The target is a low-complexity protein from the uncultured archaeon A07HR60, or possibly one domain of it: MTQDDLSIPNSDEISPADIHPNANLSEASLRNANLSGADLRGADLQDANLTAADLRESLLTGADLSNADVEDADFTDAHLENADLPADFDTDR

The starting binder is an antibody Fv: VH: QVQLVQSGAEVKKPGASVKVSCKASGYTDGFYLIHWVRQAPGQGLEWMGWINPEVGIPNYAQKFQGRVTMTRDTSISTAYMELSRLRSDDTAVYYCARMIFDYDSGDLKISVYWGQGTLVTVSS VL: DIQMTQSPSSLSASVGDRVTITCRASQSIKDSLNWYQQKPGKAPKLLIYAADNLESGVPSRFSGSGSGTDFTLTISSLQPEDFATYYCQQYYRAPNTFGQGTKVEIK

Structure prediction before any mutation:
């Protein structure tokens, strides 16, 4: 899965080109987004809506997901080293 | 190769503040975070926080929230850690460390470069 | 926060001994664990990253193993320069945490 396969169906303001290291995606509408394999190292995802997003194999090292809505999001094989995660994040899924 | 050179030792009175600098020389390619770690005399390593130098956004350990400020100046390749309202139990060696995460080969490779440490002594 | 517990806190050993140091995480950290060596008056030195990867320039007598919650640093044949304090560090999640350290002393 490469960056070219990203899709963001539920936002008028965020496109695949906005998905990169250190991106400011605070409060972004990313519900149902296909972010598999995305490079989001150091991204600000505070308060983002990631409900049902596909984040498989993404790079989230050092990303800030504080207060993000991650219900039904798929983090299988994601890199979350040094990430700041929402309080209800369940790593045993 | 990256070399990290920290500012010199400081002696402070309780209630004062200290600002430690950490200057990098050499080139770093890729994603990294700058960590601050302290070590009180005869004690273990204690993580204080990190700063993402690209965007200037820190992440602080809860113990230091409200007393620590981590910043950087990209024009001189220098990171700073400032600790306020110093107490005698803040006496420690303060280290900066650059932690680099490299995924280019498909496997994670980590490199860590440490500064030489800065002794801060807080005495009444 | 993820707590890291090292054991033993100290040990005495002779040159040539096999030394084993353990680190236990309060929850799974997968393989996001580093081992450091620190000698008095010096900054820590990275030995092992991602649980079992030997850092360049580190002697092959050092090895790491484990995943999840239980991790081991092994020195297969202790040398005089290996008398130091050893720390594990998890970086699976913020805030990062270190183990309390294990001091390896000459017997």
């Amino acid at each position: 899965m490469t960056q070219d396969d990203l899709s963001i169906p539920n936002s008028d303001e965020i496109s695949p080109a906005d998905i990169h290291p250190n991106a400011n995606l605070s409060e972004a509408s990313l519900r149902n987004a296909n972010l598999s394999g995305a490079d989001l190292r150091g991204a600000d995802l505070q308060d983002a809506n990631l409900t049902a997003a596909d984040l498989r194999e993404s790079l989230l090292t050092g990303a800030d997901l504080s207060n993000a809505d991650v219900e039904d999001a798929d983090f299988t094989d994601a890199h979350l080293e040094n990430a700041d995660l929402p309080a209800d994040f369940d790593t045993d899924r | 190769q990256v070399q990290l050179v920290q500012s010199g030792a400081e002696v402070k009175k309780p209630g004062a503040s200290v600002k430690v600098s950490c200057k990098a020389s050499g080139y770093t390619d890729g994603f990294y975070l700058i960590h601050w770690v302290r070590q009180a005399p005869g004690q273990g390593l204690e993580w204080m926080g990190w700063i993402n130098p690209e965007v200037g956004i820190p992440n602080y350990a809860q113990k230091f929230q409200g007393r620590v400020t981590m910043t950087r100046d990209t024009s001189i390749s220098t990171a700073y850690m400032e600790l306020s309202r110093l107490r005698s139990d803040d006496t420690a060696v303060y280290y900066c460390a650059r932690m680099i995460f490299d995924y280019d080969s498909g496997d994670l490779k980590i490199s860590v470069y440490w500064g030489q440490g800065t002794l801060v002594t807080v005495s009444s | 926060d993820i707590q890291m517990t090292q054991s033993p806190s100290s040990l005495s050993a002779s040159v040539g001994d096999r030394v084993t140091i353990t680190c236990r995480a309060s929850q799974s950290i997968k393989d996001s664990l580093n081992w450091y060596q620190q000698k008095p008056g010096k900054a820590p030195k990275l030995l092992i990253y991602a649980a079992d990867n030997l850092e360049s320039g580190v002697p092959s007598r050092f090895s790491g193993s484990g995943s999840g919650t239980d991790f081991t640093l092994t020195i297969s044949s202790l040398q005089p320069e290996d008398f130091a304090t050893y720390y594990c560090q998890q970086y699976y999640r913020a805030p990062n945490t270190f183990g309390q350290g294990t001091k390896v002393e000459i017997k």

The site is mostly loops. The heavy chain meets target Asn22, Arg41, Thr61 and Asp84, and both chains converge on target Glu81 and Asn82. Numbering runs sequentially along each chain, and binder residues always carry a chain name. All structures and outcomes here are computed predictions, not experimental results. Each variant builds on the best design so far, the current lead.

Light-chain Arg93, in CDR-L3, rests against target Leu85. What is the expected outcome of lysine in its place?

Prediction: Probably unchanged binding. Lysine keeps the charge but holds no steady contact, while light-chain Tyr92 gains a backbone hydrogen bond with target Asn82.

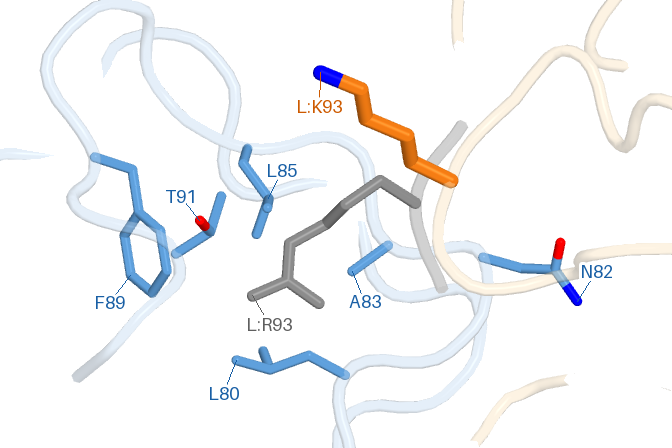
Lysine in place of light-chain Arg93 near target Leu85, with the old side chain gray, the new one orange and target residues blue. Dashes in these pictures mark polar contacts in a single prediction; the description keeps to bonds found in a majority of the models.

Light-chain Ser32, in CDR-L1, grazes target Glu81. Is a variant with aspartate there worth synthesizing for tighter binding?

Prediction: Probably not; modelled binding looks unchanged. Aspartate puts a negative charge beside that of Glu81, apparently at little cost.

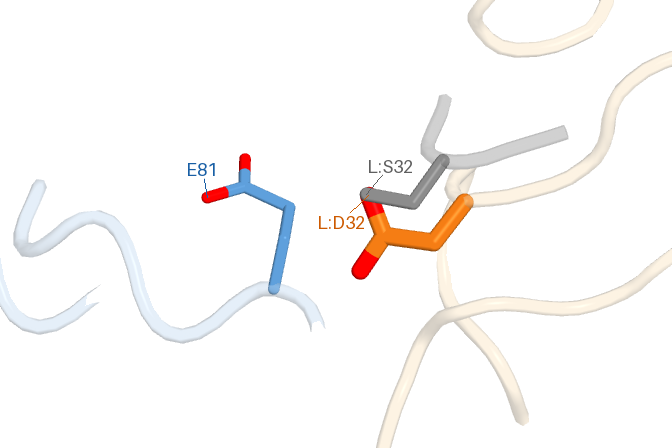
Aspartate in place of light-chain Ser32, with target Glu81.

Light-chain Asn96, in CDR-L3, hydrogen-bonds to target Asn82. Would histidine in its place make binding weaker or stronger?

Prediction: Weaker, most likely. The complex cannot be modelled reliably, so contacts offer no explanation.

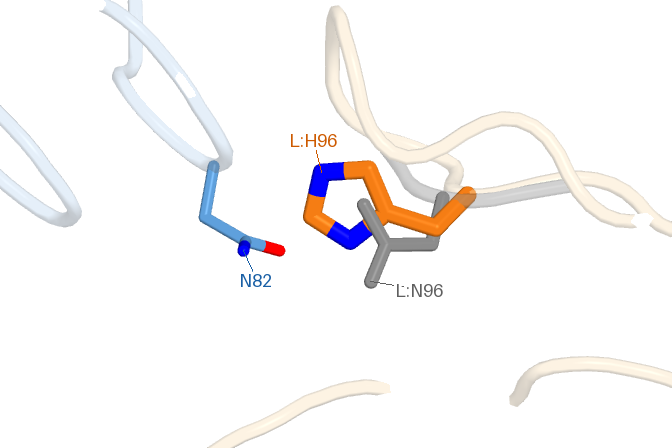
Histidine in place of light-chain Asn96, with target Asn82.

Would a variant with methionine in place of that same light-chain Asn96 outcompete the current lead?

Prediction: Plausibly not; they look evenly matched. Methionine lies against target Asn82, and light-chain Arg93 gains hydrogen bonds to the target backbone, perhaps offsetting the lost bond.

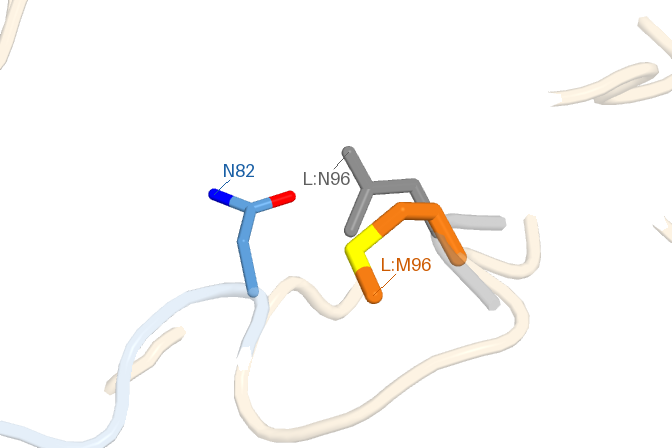
Methionine in place of light-chain Asn96, with target Asn82.

Heavy-chain Met99, in CDR-H3, only brushes target Asn82. Should you prioritize histidine here?

Prediction: No particular reason; computed binding is about the same. Histidine finds no lasting partner, and there was little contact to lose.

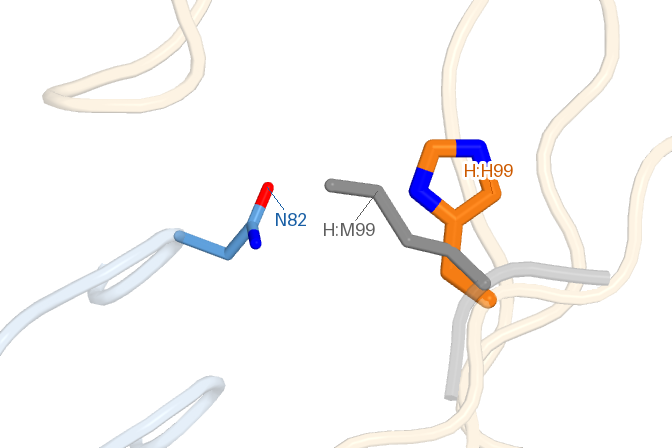
Histidine in place of heavy-chain Met99, with target Asn82.

Light-chain Ala94, in CDR-L3, shares a backbone hydrogen bond with target Ala83. Would tyrosine in its place hurt binding?

Prediction: No, likely no real effect. Tyrosine skims target Asn82, Ala83 and Asp84, its ring seemingly finding no snug fit.

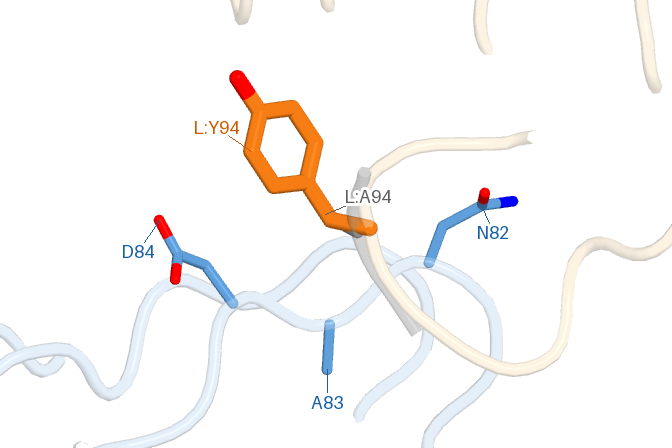
Tyrosine in place of light-chain Ala94, with target Asn82, Ala83 and Asp84.

Heavy-chain Leu108, in CDR-H3, leans on target Glu81. What should you expect from phenylalanine in its place?

Prediction: Probably unchanged binding. The ring reaches target His79 as well as Glu81, to no evident benefit. The starting design remains the current lead.

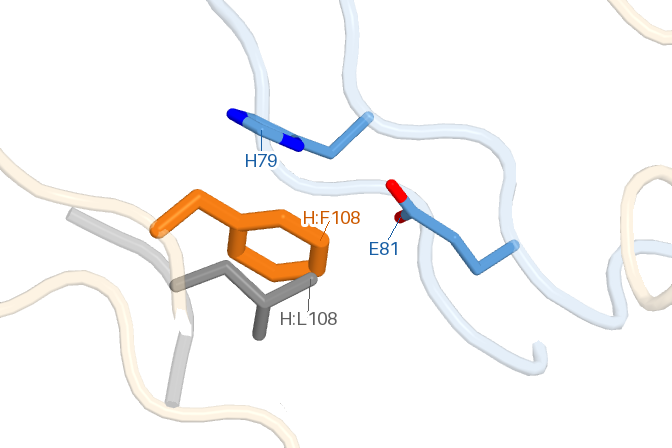
Phenylalanine in place of heavy-chain Leu108, with target His79 and Glu81.

Heavy-chain Phe101, in CDR-H3, sits against target Thr61. Is a variant with aspartate there worth making?

Prediction: Yes, likely worth it; modelled binding improves, and this becomes the current lead. Aspartate hydrogen-bonds to Thr61 and, through its backbone, to target Arg41. A carboxylate may suit the threonine hydroxyl better than a nonpolar ring does. Contacts also shift elsewhere, with light-chain Ser32 now bonding to target Glu81.

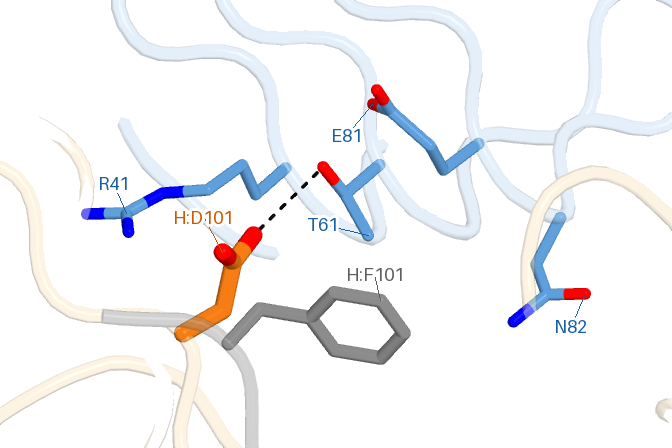
Aspartate in place of heavy-chain Phe101, with target Arg41, Thr61, Glu81 and Asn82.

Heavy-chain Phe31, in CDR-H1, covers target Arg41, Gly42 and Thr61, while heavy-chain Asp102 just reaches Arg41. Would leucine and glycine in their respective places bind more weakly or more strongly?

Prediction: Much more weakly, most likely. Leucine keeps Arg41 and Thr61 but loses Gly42, and glycine makes no steady contact. Losing the flat ring or loosening CDR-H3 could be responsible; the two edits cannot be separated here.

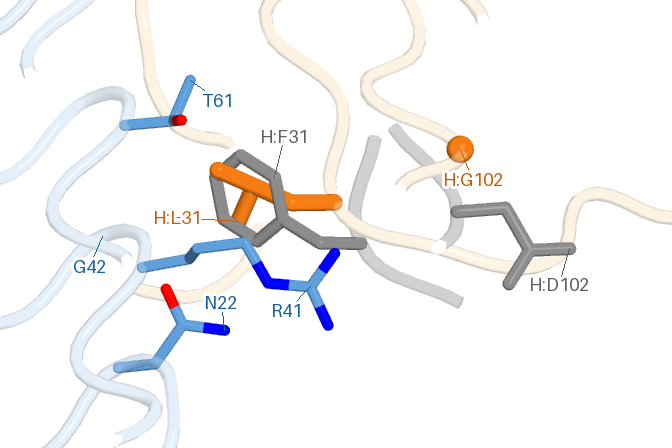
Leucine and glycine in place of heavy-chain Phe31 and Asp102, with target Arg41, Gly42 and Thr61.

Light-chain Lys30, in CDR-L1, has no stable hold on the target. Would a variant with arginine there outcompete the current lead?

Prediction: Plausibly not; expect a tie. Arginine reaches target Asp77, Ala78 and Leu80, probably too lightly to matter.

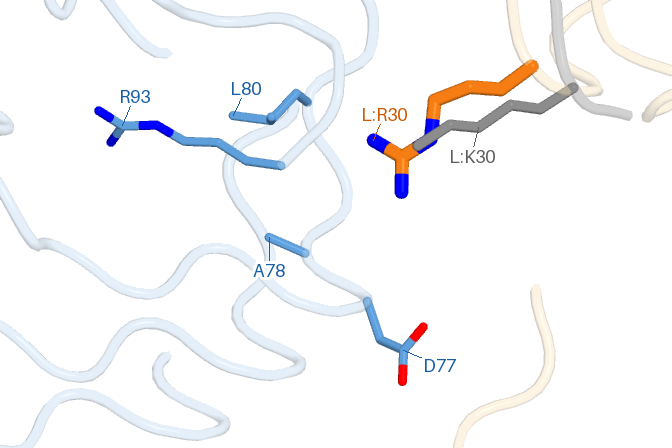
Arginine in place of light-chain Lys30, with target Asp77, Ala78 and Leu80.

Heavy-chain Val55, in CDR-H2, nestles against target Asn22. Does isoleucine in its place deserve priority?

Prediction: Not particularly; expected binding holds level. The slightly larger side chain makes the same contact.

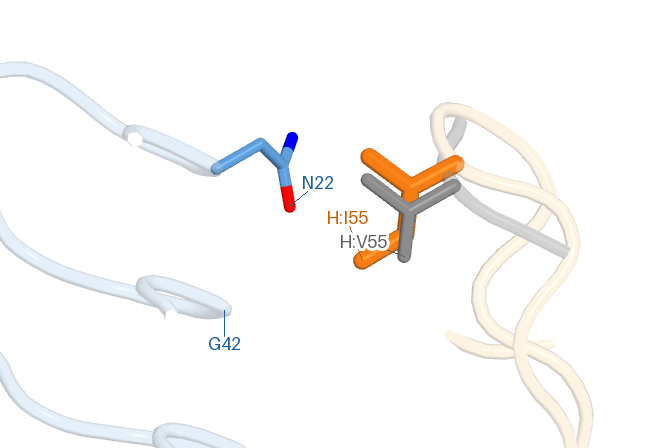
Isoleucine in place of heavy-chain Val55, with target Asn22 and Gly42.

Nearby, heavy-chain Ile57 has no steady partner. Would arginine in its place, together with isoleucine in place of heavy-chain Val55, hurt binding?

Prediction: No, it should help, and both edits enter the current lead. Arginine forms salt bridges with target Asp64 and Asp84 and hydrogen-bonds to the Gly62 backbone. Isoleucine stays on Asn22, while heavy-chain Trp50 gains a hydrogen bond to Asn82 and heavy-chain Asn59 one to Asp84. Since isoleucine alone changes little, the gain probably comes from placing a positive charge at this acidic patch.

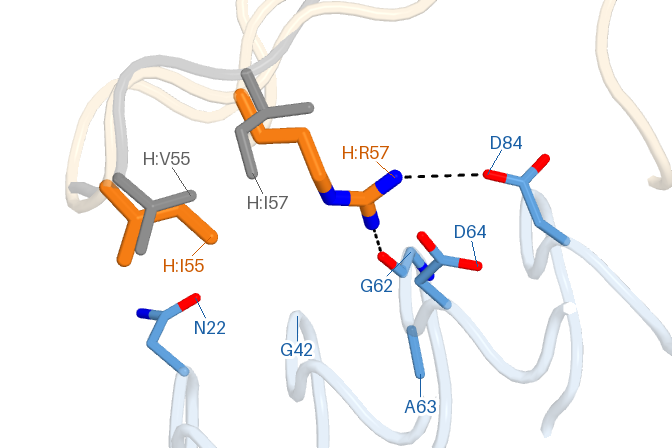
Arginine and isoleucine in place of heavy-chain Ile57 and Val55, with target Asn22, Gly62, Asp64 and Asp84.

Heavy-chain Arg57 now holds that patch, and light-chain Tyr92 pairs backbones with target Asn82. What is the expected outcome of tyrosine in place of the former and arginine in place of the latter?

Prediction: Probably diminished binding. The new tyrosine hydrogen-bonds to target Asp64 but forms no salt bridges. The new arginine meets target Leu80 and the Thr91 backbone. Lost charge pairing is a plausible cause, though either edit could contribute.

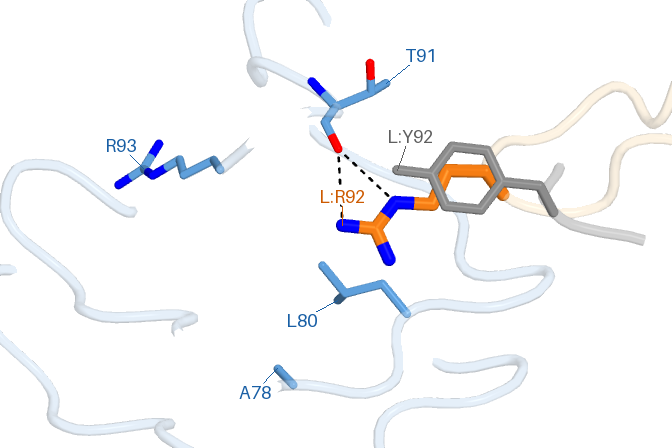
Arginine in place of light-chain Tyr92, with target Leu80 and Thr91.

Is a variant with only leucine in place of the salt-bridging heavy-chain Arg57 worth synthesizing?

Prediction: No, it probably binds worse. Leucine makes no lasting contact, and heavy-chain Trp50 lets go of target Asn82. Like isoleucine and tyrosine, leucine lacks the charge this position seems to need.

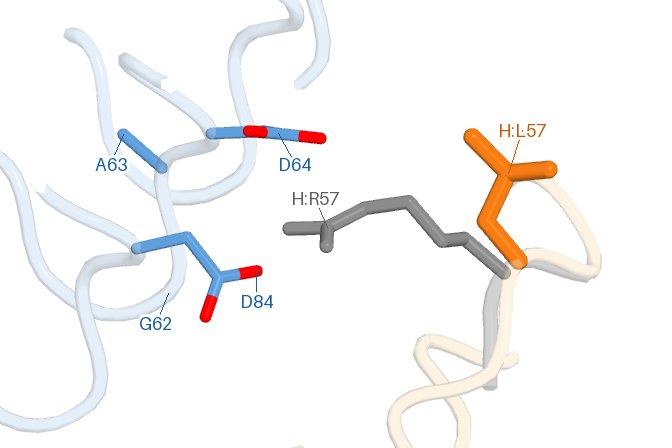
Leucine in place of heavy-chain Arg57, with target Gly62, Asp64 and Asp84.

In the current lead, light-chain Ala94 only grazes target Asn82. Would leucine in its place weaken binding or strengthen it?

Prediction: Strengthen it, most likely, so the edit is kept. Leucine settles against target Asn82 and Asp84, and light-chain Arg93 gains a salt bridge with target Asp90. A branched side chain may fill space that alanine leaves empty and tyrosine fits poorly.

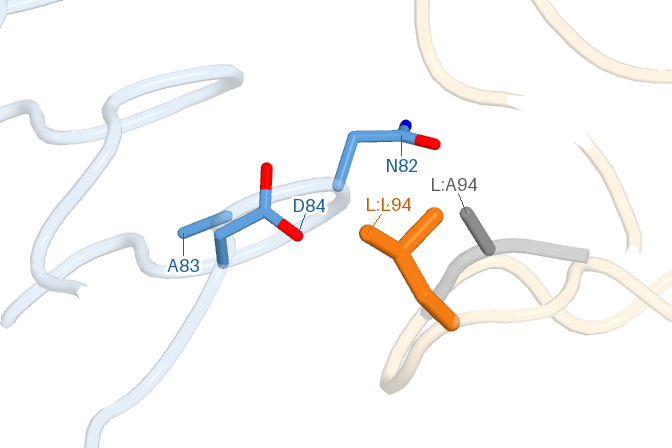
Leucine in place of light-chain Ala94, with target Asn82, Ala83 and Asp84.

Light-chain Arg93 engages target Leu85 and Asp90, and light-chain Leu94 meets Asn82 and Asp84. Would a variant with tryptophan in place of both outcompete the current lead?

Prediction: No, it would plausibly lose by a wide margin. Light-chain Trp93 lies against target Leu85 and Thr91 but forfeits the salt bridge, while light-chain Trp94 hardly meets Ala83 and Asp84. Lost charge, excess bulk or both may be to blame.

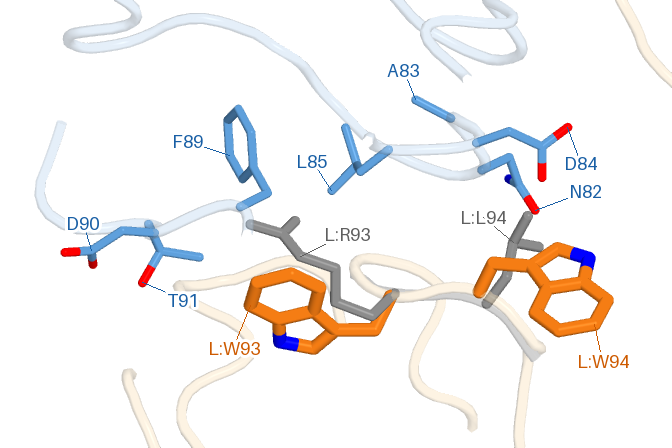
Tryptophan in place of light-chain Arg93 and Leu94, with target Asp84, Leu85, Asp90 and Thr91.

The best design, predicted to bind far better than the start, carries heavy-chain Ile55, Arg57 and Asp101 with light-chain Leu94: VH: QVQLVQSGAEVKKPGASVKVSCKASGYTDGFYLIHWVRQAPGQGLEWMGWINPEIGRPNYAQKFQGRVTMTRDTSISTAYMELSRLRSDDTAVYYCARMIDDYDSGDLKISVYWGQGTLVTVSS VL: DIQMTQSPSSLSASVGDRVTITCRASQSIKDSLNWYQQKPGKAPKLLIYAADNLESGVPSRFSGSGSGTDFTLTISSLQPEDFATYYCQQYYRLPNTFGQGTKVEIK

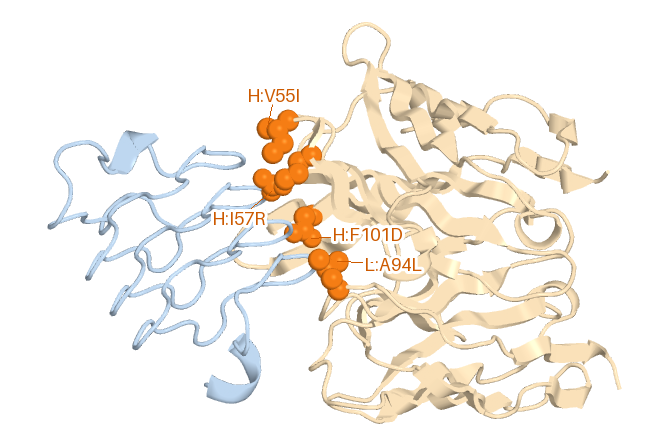
The final complex, with the target pale blue, the binder pale orange and changed side chains as orange spheres.

Against this target, the predictions favor a small hydrogen-bonding residue, aspartate, at heavy-chain 101 beside target Thr61 and Arg41. They favor arginine at heavy-chain 57 by target Gly62 and Asp64, although the final model shows a hydrogen bond and packing there without the earlier salt bridges. At light-chain 94 they favor a medium-sized aliphatic side chain, leucine, against target Asn82 and Asp84.

They also support keeping heavy-chain Phe31 and Asp102 and light-chain Arg93, though the large losses there come from paired edits. Light-chain 96, facing target Asn82, accepts asparagine or methionine. The predictions argue against histidine at that position, uncharged residues at heavy-chain 57, and twin tryptophans at light-chain 93 and 94.